The target was a response regulator receiver from Thermodesulfobacteriota, a type of domain used in bacterial two-component signalling. The site was a largely nonpolar surface of helices, strands and loops, bordered by charged side chains.

Target sequence: MNKSIRVLVVDDEDRFRENIVRILNDCGLEAEGAEDGEQALNLVKEYEFDVILLDMKMPGLSGEGTLRSMRSTGIDAEVVVLTGHASVSGALSMMELGAFDYLLKPASVSEMLRKVKLAGEKKRQRNKRSASRNMKSDMD

Starting minibinder, 69 residues: MSPKERELDRLTKVYRAFLFAFPISAAIEAGEVPEEWLISEEEKKNRPSPEEYLEGAEELRARIIEVAQ

Folding the sequences together gives this model.
């Protein structure tokens, strides 16, 4: 069975994004980066991710626009928002769009890891239910 | 989950995010930036004040109480 949670880190600040990717990989996850929402959308079409760690405020396609587009194209990766923008209304809007959880920058590494792992577990359990249902049909 | 339970779940998650950010923001303002804290160059220069995080948390607490009634 698959063991490493696959994470896409979407943030327009190169050093910050690369540091998060490095931290996640050092902790045994499979992480890679996208510098903007459009690159993120291209990657999720090519590869299956369990968790997307998504910044809200990016030039071009915003984090909200990115999440809306993922939902409209059937991408079911769990989204954890990580942003420096302390807007109550913005945060609630992303949660209403189906984000799994929300983090504000600055955030501790341990809290980020905990939320990413919880999101990944939810995605993996959803896959297990689908796979179990499909195997029952195949046995008929 | 009922619609009320889903709304409370969303409010609670955002509330905790604001509560968690407050002490971190205060520590940064005091000149302490732990190595393991995720902060970008933009946040180092232009972050909300600790008071803004606390005000957001208080707003969310009030909404949670209202919805729970």
């Amino acid at each position: 069975m698959n063991k490493s949670i696959r994470v896409l880190v979407v943030d327009d600040e190169d050093r910050f994004r690369e540091n998060i990717v490095r931290i996640l990989n050092d902790c045994g996850l499979e992480a890679e980066g996208a510098e903007d929402g459009e690159q993120a959308l291209n990657l999720v079409k090519e590869y299956e991710f369990d968790v997307i760690l998504l910044d809200m405020k990016m030039p071009g396609l915003s984090g909200e626009g990115t999440l809306r587009s993922m939902r409209s194209t059937g991408i079911d990766a769990e989204v954890v928002v990580l942003t420096g923008h302390a807007s109550v209304s913005g945060a609630l809007s992303m949660m209403e769009l189906g984000a799994f959880d929300y983090l504000l920058k600055p955030a501790s590494v341990s809290e980020m890891l905990r939320k990413v792992k919880l999101a990944g577990e939810k995605k993996r359990q959803r896959n297990k239910r689908s796979a179990s249902r499909n195997m029952k049909s195949d046995m008929d | 989950m009922s619609p009320k339970e889903r709304e409370l779940d969303r409010l609670t998650k955002v509330y905790r995010a604001f509560l968690f950010a407050f002490p971190i923001s205060a520590a940064i303002e005091a000149g302490e930036v732990p190595e393991e804290w995720l902060i970008s160059e933009e946040e180092k220069k232009n972050r909300p004040s600790p008071e803004e995080y606390l005000e957001g948390a208080e707003e969310l607490r009030a909404r949670i109480i209202e919805v729970a009634q």

The binder's first helix lay across target Leu92, Met95, Tyr102, Leu104 and Pro106. The following loop ran past target Phe16, Ala107 and Val109, the second helix approached target Glu13 and Lys105, and the third covered target Val88. All structures and binding outcomes described here were computed, not measured.

## Variant 1

F18Y, P34D and E42S were applied to the starting design. Binder Phe18 had packed against target Ala86, Val88 and Leu104, Glu42 had grazed target Glu13, and Pro34 had no stable contact. The changes produced a large gain in predicted affinity. Tyr18 hydrogen-bonded to the target Ala86 backbone and Ser42 to target Glu13, while Asp34 remained free. The added bonds and removal of an acid near target Glu13 probably helped, although no change was isolated. This variant became the current lead.

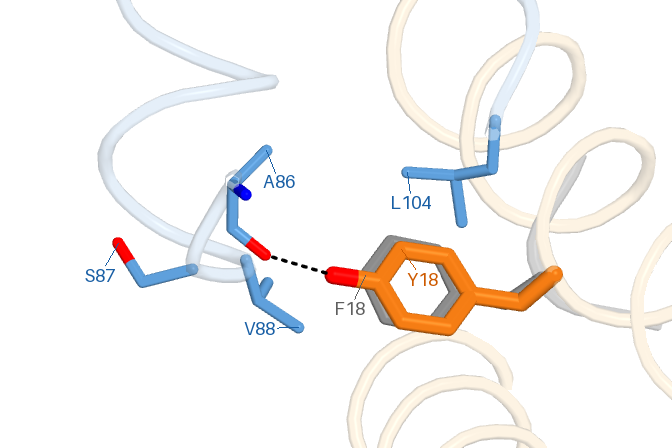
F18Y beside target Ala86, Val88 and Leu104, with the old side chain gray, the new one orange and target residues blue. Each close-up shows one of several predicted models, with close polar atoms joined by dashes; the text counts only contacts that most of the models share.

## Variant 2

R10Y, K13T, A21I and I24T altered the first helix. Binder Arg10 and Lys13 had contacted the patch around target Met95, while Ala21 lightly and Ile24 more fully met target Pro106. The computed effect on binding was strongly unfavorable. No reliable pose emerged, leaving the cause unresolved.

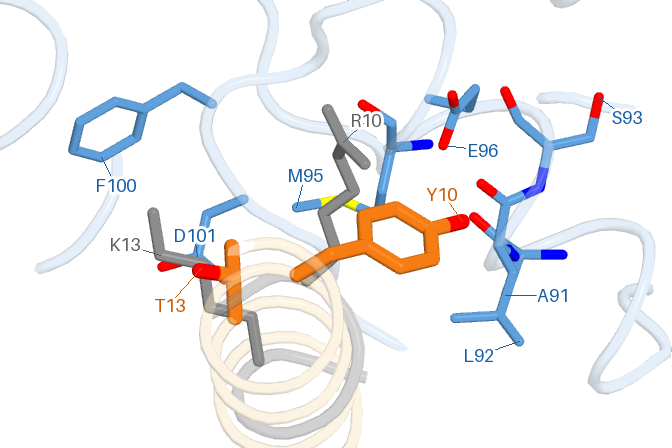
R10Y and K13T, superimposed on the earlier pose, near target Met95, Glu96 and Asp101.

## Variant 3

F20R, A26R and E59K added positive charge. Binder Phe20 had rested on target Glu111 and Glu59 on target Val88; Ala26 lacked a consistent partner. Modelled engagement fell far below that of the current lead. The binder could not be placed with confidence, so contacts offered no explanation.

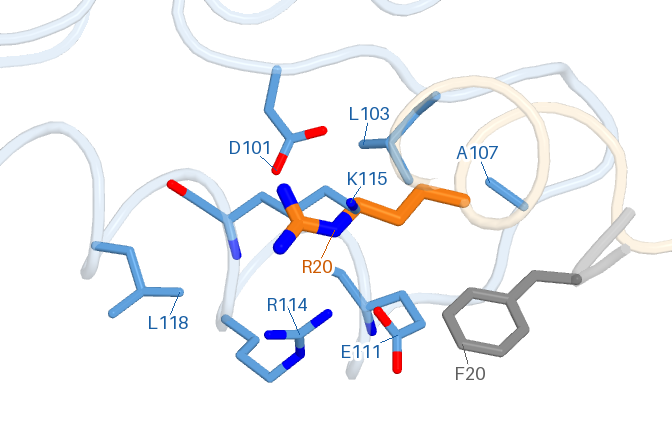
F20R, superimposed on the earlier pose, near target Glu111, Arg114 and Lys115.

## Variant 4

E41G, E43D and E59T replaced glutamates that had, respectively, brushed target Glu13, met target Gly84 and Lys105, and covered target Val88. As a result, much predicted affinity was lost. All three replacements made only marginal contact, and the backbone bond between binder Glu36 and target Val109 disappeared. Shorter side chains, and glycine's tendency to loosen helices, may have contributed.

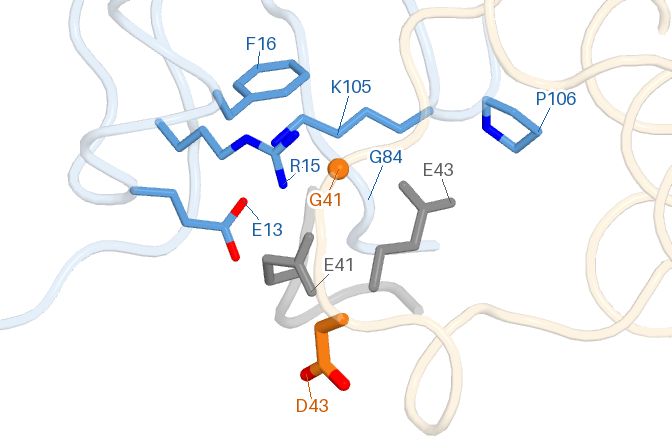
E43D and E41G near target Glu13, Gly84 and Lys105.

## Variant 5

V14I, I24V and L38W resized nonpolar residues. Binder Val14 had touched target Ala91 and Leu92, Ile24 target Pro106 through Ser108, and Leu38 target Phe16, Ser108, Val109 and Met112. The set was predicted to be highly unfavorable for binding. Ile14 and Val24 kept their partners, but Trp38 lost target Phe16, Val109, Met112 and the backbone bond to target Ala107, suggesting that the indole was too bulky.

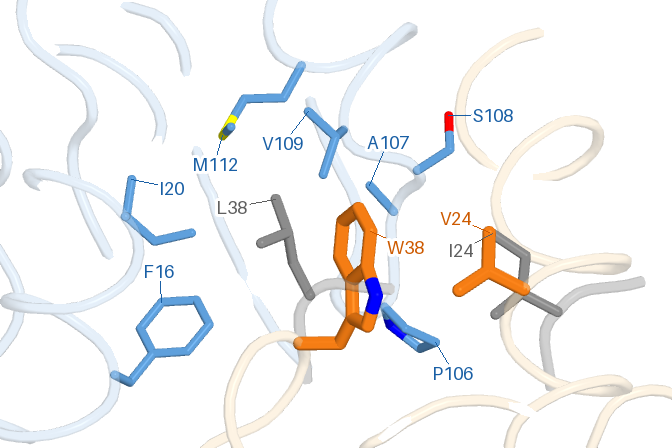
L38W and I24V with target Phe16, Pro106, Ala107 and Met112.

## Variant 6

I28L, S40L and G56S were combined. Binder Ile28 had contacted target Pro106, Ser40 had hydrogen-bonded to target Glu13 beside Phe16, and Gly56 had skimmed target Val88. Computed engagement was greatly reduced relative to the current lead. Leu28 and Ser56 preserved their contacts, whereas Leu40 only grazed target Phe16. Binder Ser42 also lost its backbone bond to target Glu13, making disrupted polar contacts a plausible cause.

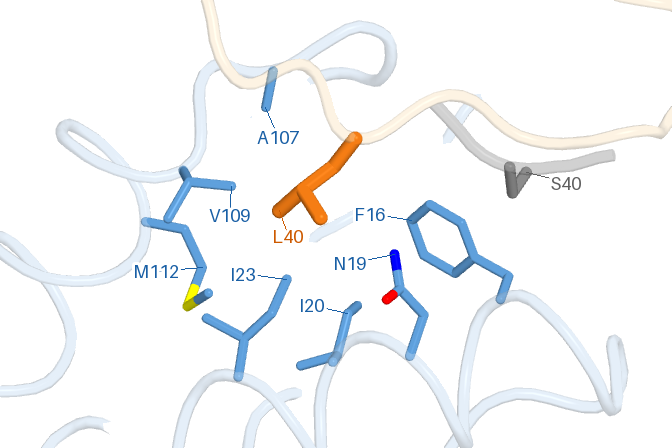
S40L near target Phe16 and Ile20, with the old binder superimposed on the new pose.

## Variant 7

S42D, E55K and E59I affected the second and third helices. Binder Ser42 had bonded to target Glu13, Glu55 had been free, and Glu59 had met target Val88. Predicted affinity was neither clearly gained nor lost. Asp42 retained only the backbone bond, and Ile59 scarcely reached target Val88; a new bond from binder Glu36 to target Ser110 perhaps compensated. The changes were not retained.

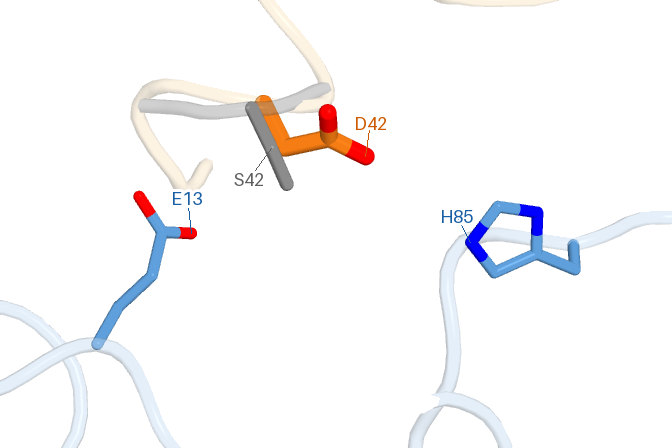
S42D beside target Glu13 and His85.

## Variant 8

K13E accompanied the loop changes E36T, L38Y and S40F. The original residues had hydrogen-bonded to target Phe100, Val109, Ala107 and Glu13, respectively. The expected effect on binding was severely unfavorable. No dependable pose was obtained, so crowding by the aromatic rings remained conjecture.

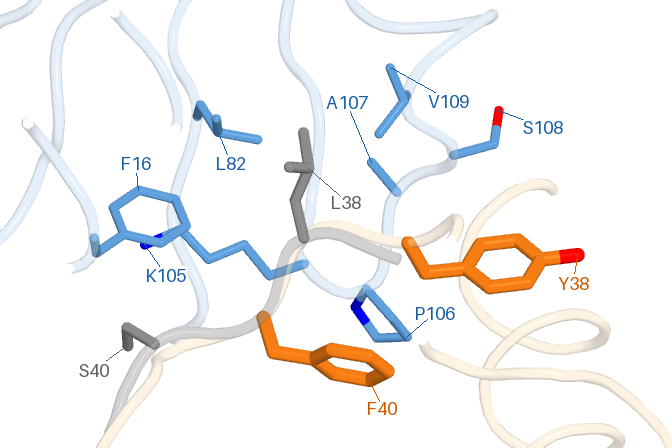
L38Y and S40F near target Phe16, Ala107 and Val109.

## Variant 9

R10K, I24R and E43D replaced residues lying against target Met95 and Glu96, Pro106 through Ser108, and Gly84 and Lys105, respectively. Modelled engagement was reduced relative to the current lead. Yet Lys10, Arg24 and Asp43 formed salt bridges with target Glu96, Glu111 and Lys105, in that order. Exposed ion pairs compete with water and may not have repaid the packing lost at target Ser108 and Gly84.

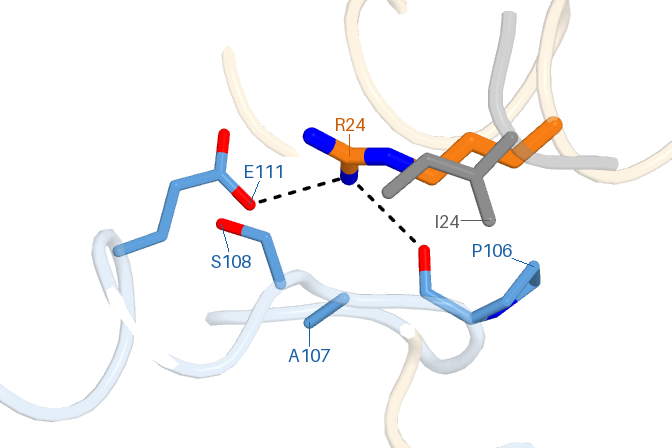
I24R with target Pro106, Ala107 and Glu111.

## Variant 10

R10F, A21M, I39Y and Y53I spanned the interface. Binder Arg10 had met target Met95 and Glu96, Ala21 and Ile39 had bordered target Pro106, and Tyr53 had touched target Leu104 and bonded to the Lys105 backbone. Predicted affinity dropped sharply as a result. Without a trustworthy pose, no single change could be blamed.

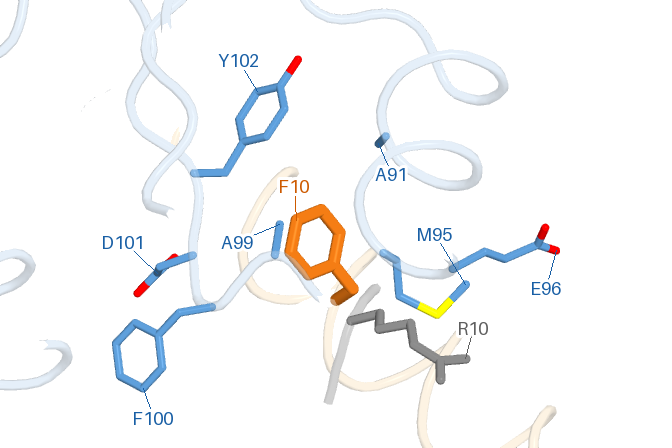
R10F near target Met95, Glu96 and Phe100.

## Variant 11

F20N, E35D, L38Y and E43K replaced residues that had, respectively, contacted target Glu111, brushed target Val109, nestled against target Phe16 and Met112, and met target Gly84 and Lys105. Their computed effect on binding was unfavorable. Asn20 hydrogen-bonded to target Glu111, but Asp35 and Lys43 were disengaged, and the loop lost its backbone bonds to target Ala107 and Val109. Tyr38 probably fitted poorly, and target Lys105 may have repelled Lys43.

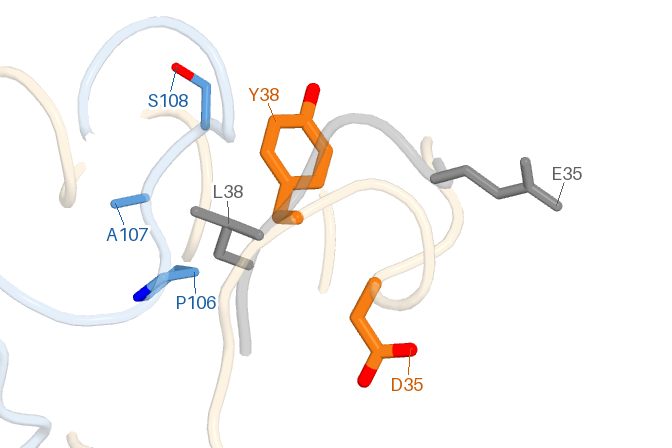
L38Y and E35D with target Pro106, Ala107 and Ser108, the old binder superimposed on the new pose.

## Variant 12

Y18H, F20R and E43D were introduced together. Binder Tyr18 had engaged target Ala86, Val88 and Leu104, Phe20 target Glu111, and Glu43 target Gly84 and Lys105. Predicted engagement fell below that of the current lead. His18 kept the hydrogen bond but lost target Val88. Arg20 paired with target Glu111 and Asp43 with target Lys105, but each also approached like charges, which may have offset those salt bridges.

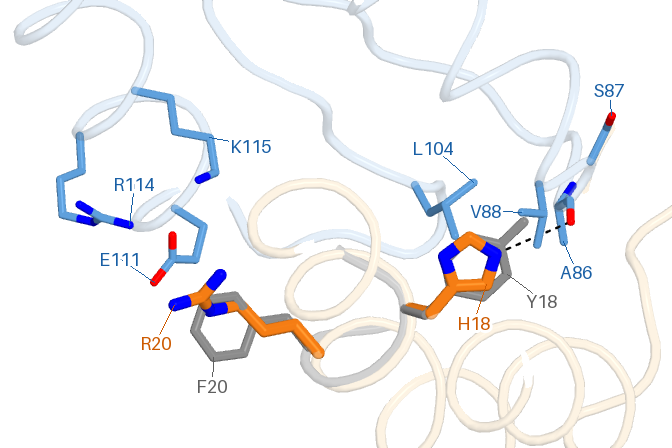
Y18H and F20R with target Ala86, Val88, Glu111 and Arg114.

## Variant 13

A21L, W37Y and L38V altered the first helix and loop. Binder Ala21 and Trp37 had made only glancing contacts, while Leu38 had reached target Phe16, Val109 and Met112. The changes caused a large loss of predicted affinity. Leu21 met target Pro106 and Tyr37 target Ser108; Val38 stayed against target Phe16 and Met112 but left Val109. Binder Tyr18, Ile24 and Ser25 each lost packing, possibly because the larger Leu21 displaced their helix.

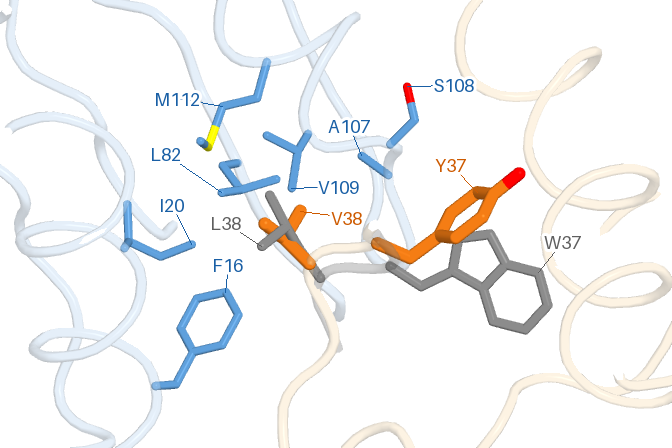
L38V and W37Y near target Phe16, Ser108 and Met112.

## Variant 14

R16E, F20R, P23E and W37V were combined. Binder Arg16 and Pro23 had lacked stable contacts, Phe20 had rested on target Glu111, and Trp37 had grazed target Ala107. The modelled effect on binding was favorable. Arg20 formed a salt bridge with target Glu111, Val37 packed against target Pro106, and binder Glu35 bonded to target Ser108. Glu16 and Glu23 remained free but may have balanced the charge of Arg20, which had appeared without them in variants 3 and 12. All four changes entered the current lead.

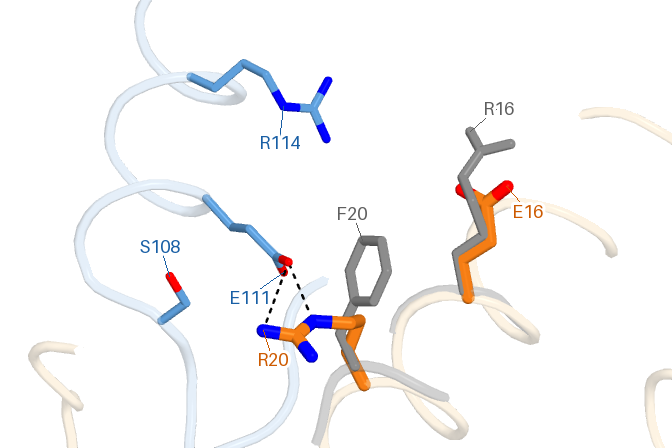
F20R and R16E near target Ser108, Glu111 and Arg114.

## Variant 15

R20F, S25A and V37S replaced the arginine paired with target Glu111 and two residues beside target Pro106, of which Val37 had made the fuller contact. Computed engagement was far lower than for the current lead. Phe20 packed against target Ala107, Ser108 and Glu111, while Ala25 and Ser37 hardly touched the target. Losing both the salt bridge and the valine's packing probably contributed.

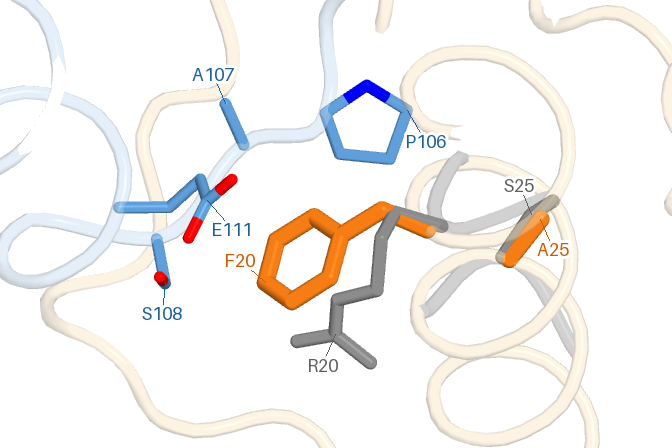
R20F and S25A with target Pro106, Ser108 and Glu111.

## Variant 16

R10M, I24Y, L38M and E43R replaced residues whose partners had included target Met95, Pro106, Phe16 and Lys105, respectively. As a result, predicted affinity declined steeply. Met10, Tyr24 and Met38 kept most contacts, but Arg43 disengaged. Reversing the charge that had formed a salt bridge with target Lys105 was a plausible, though unisolated, cause.

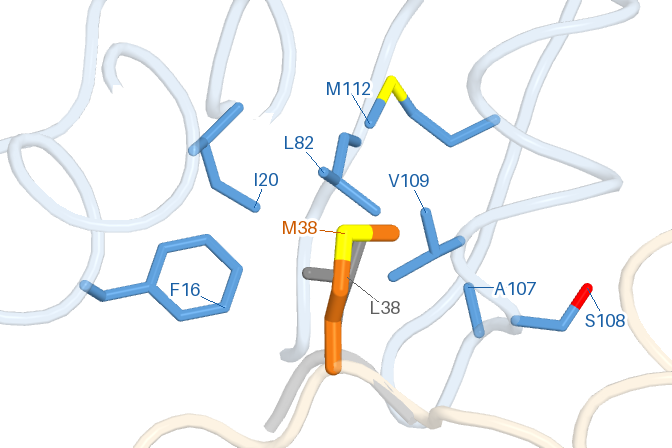
L38M among target Phe16, Ile20, Val109 and Met112.

## Final design and target preferences

Variant 14 was the best overall and was predicted to bind far better than the start. It carried R16E, F18Y, F20R, P23E, P34D, W37V and E42S.

Final sequence: MSPKERELDRLTKVYEAYLRAFEISAAIEAGEVDEEVLISESEKKNRPSPEEYLEGAEELRARIIEVAQ

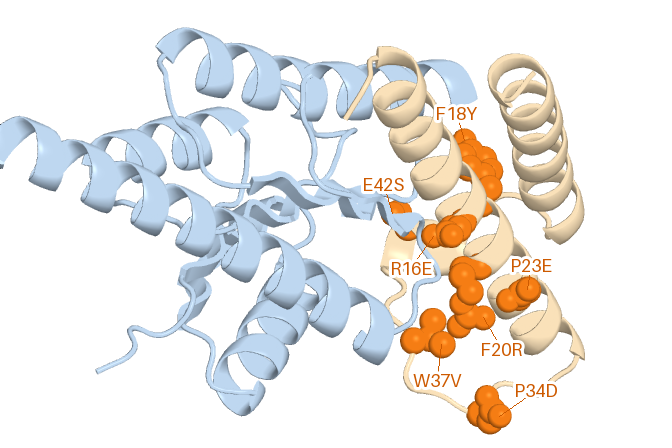
The final complex, with the target pale blue, the binder pale orange and side chains differing from the start as orange spheres.

The predictions favored a nonpolar centre, although changes always came in groups and individual preferences were therefore inferred. Binder Leu11, Val14 and Leu60 covered target Leu92, a small Ala21 met target Leu104, and Ile24, Ile28, Val37, Ile39 and Tyr53 surrounded target Pro106. Binder Leu38 sat against target Phe16 and Met112, with its loop bonded backbone to backbone to target Ala107 and Val109.

Around this centre, they favored matched polar groups: a tyrosine at binder position 18 that both packed and bonded to the target backbone, small hydrogen-bonding residues at 40 and 42 for target Glu13, glutamate at 43 for target Lys105, and arginine at 20, with acidic neighbours, for target Glu111. They argued against aromatic rings at binder position 38, bulk at 21 or 40, and a shorter or positive side chain at 43. Variants replacing binder Arg10 or Ile24 also consistently fared worse, and extra salt bridges did not improve predicted binding when they came at the expense of packing around target Gly84.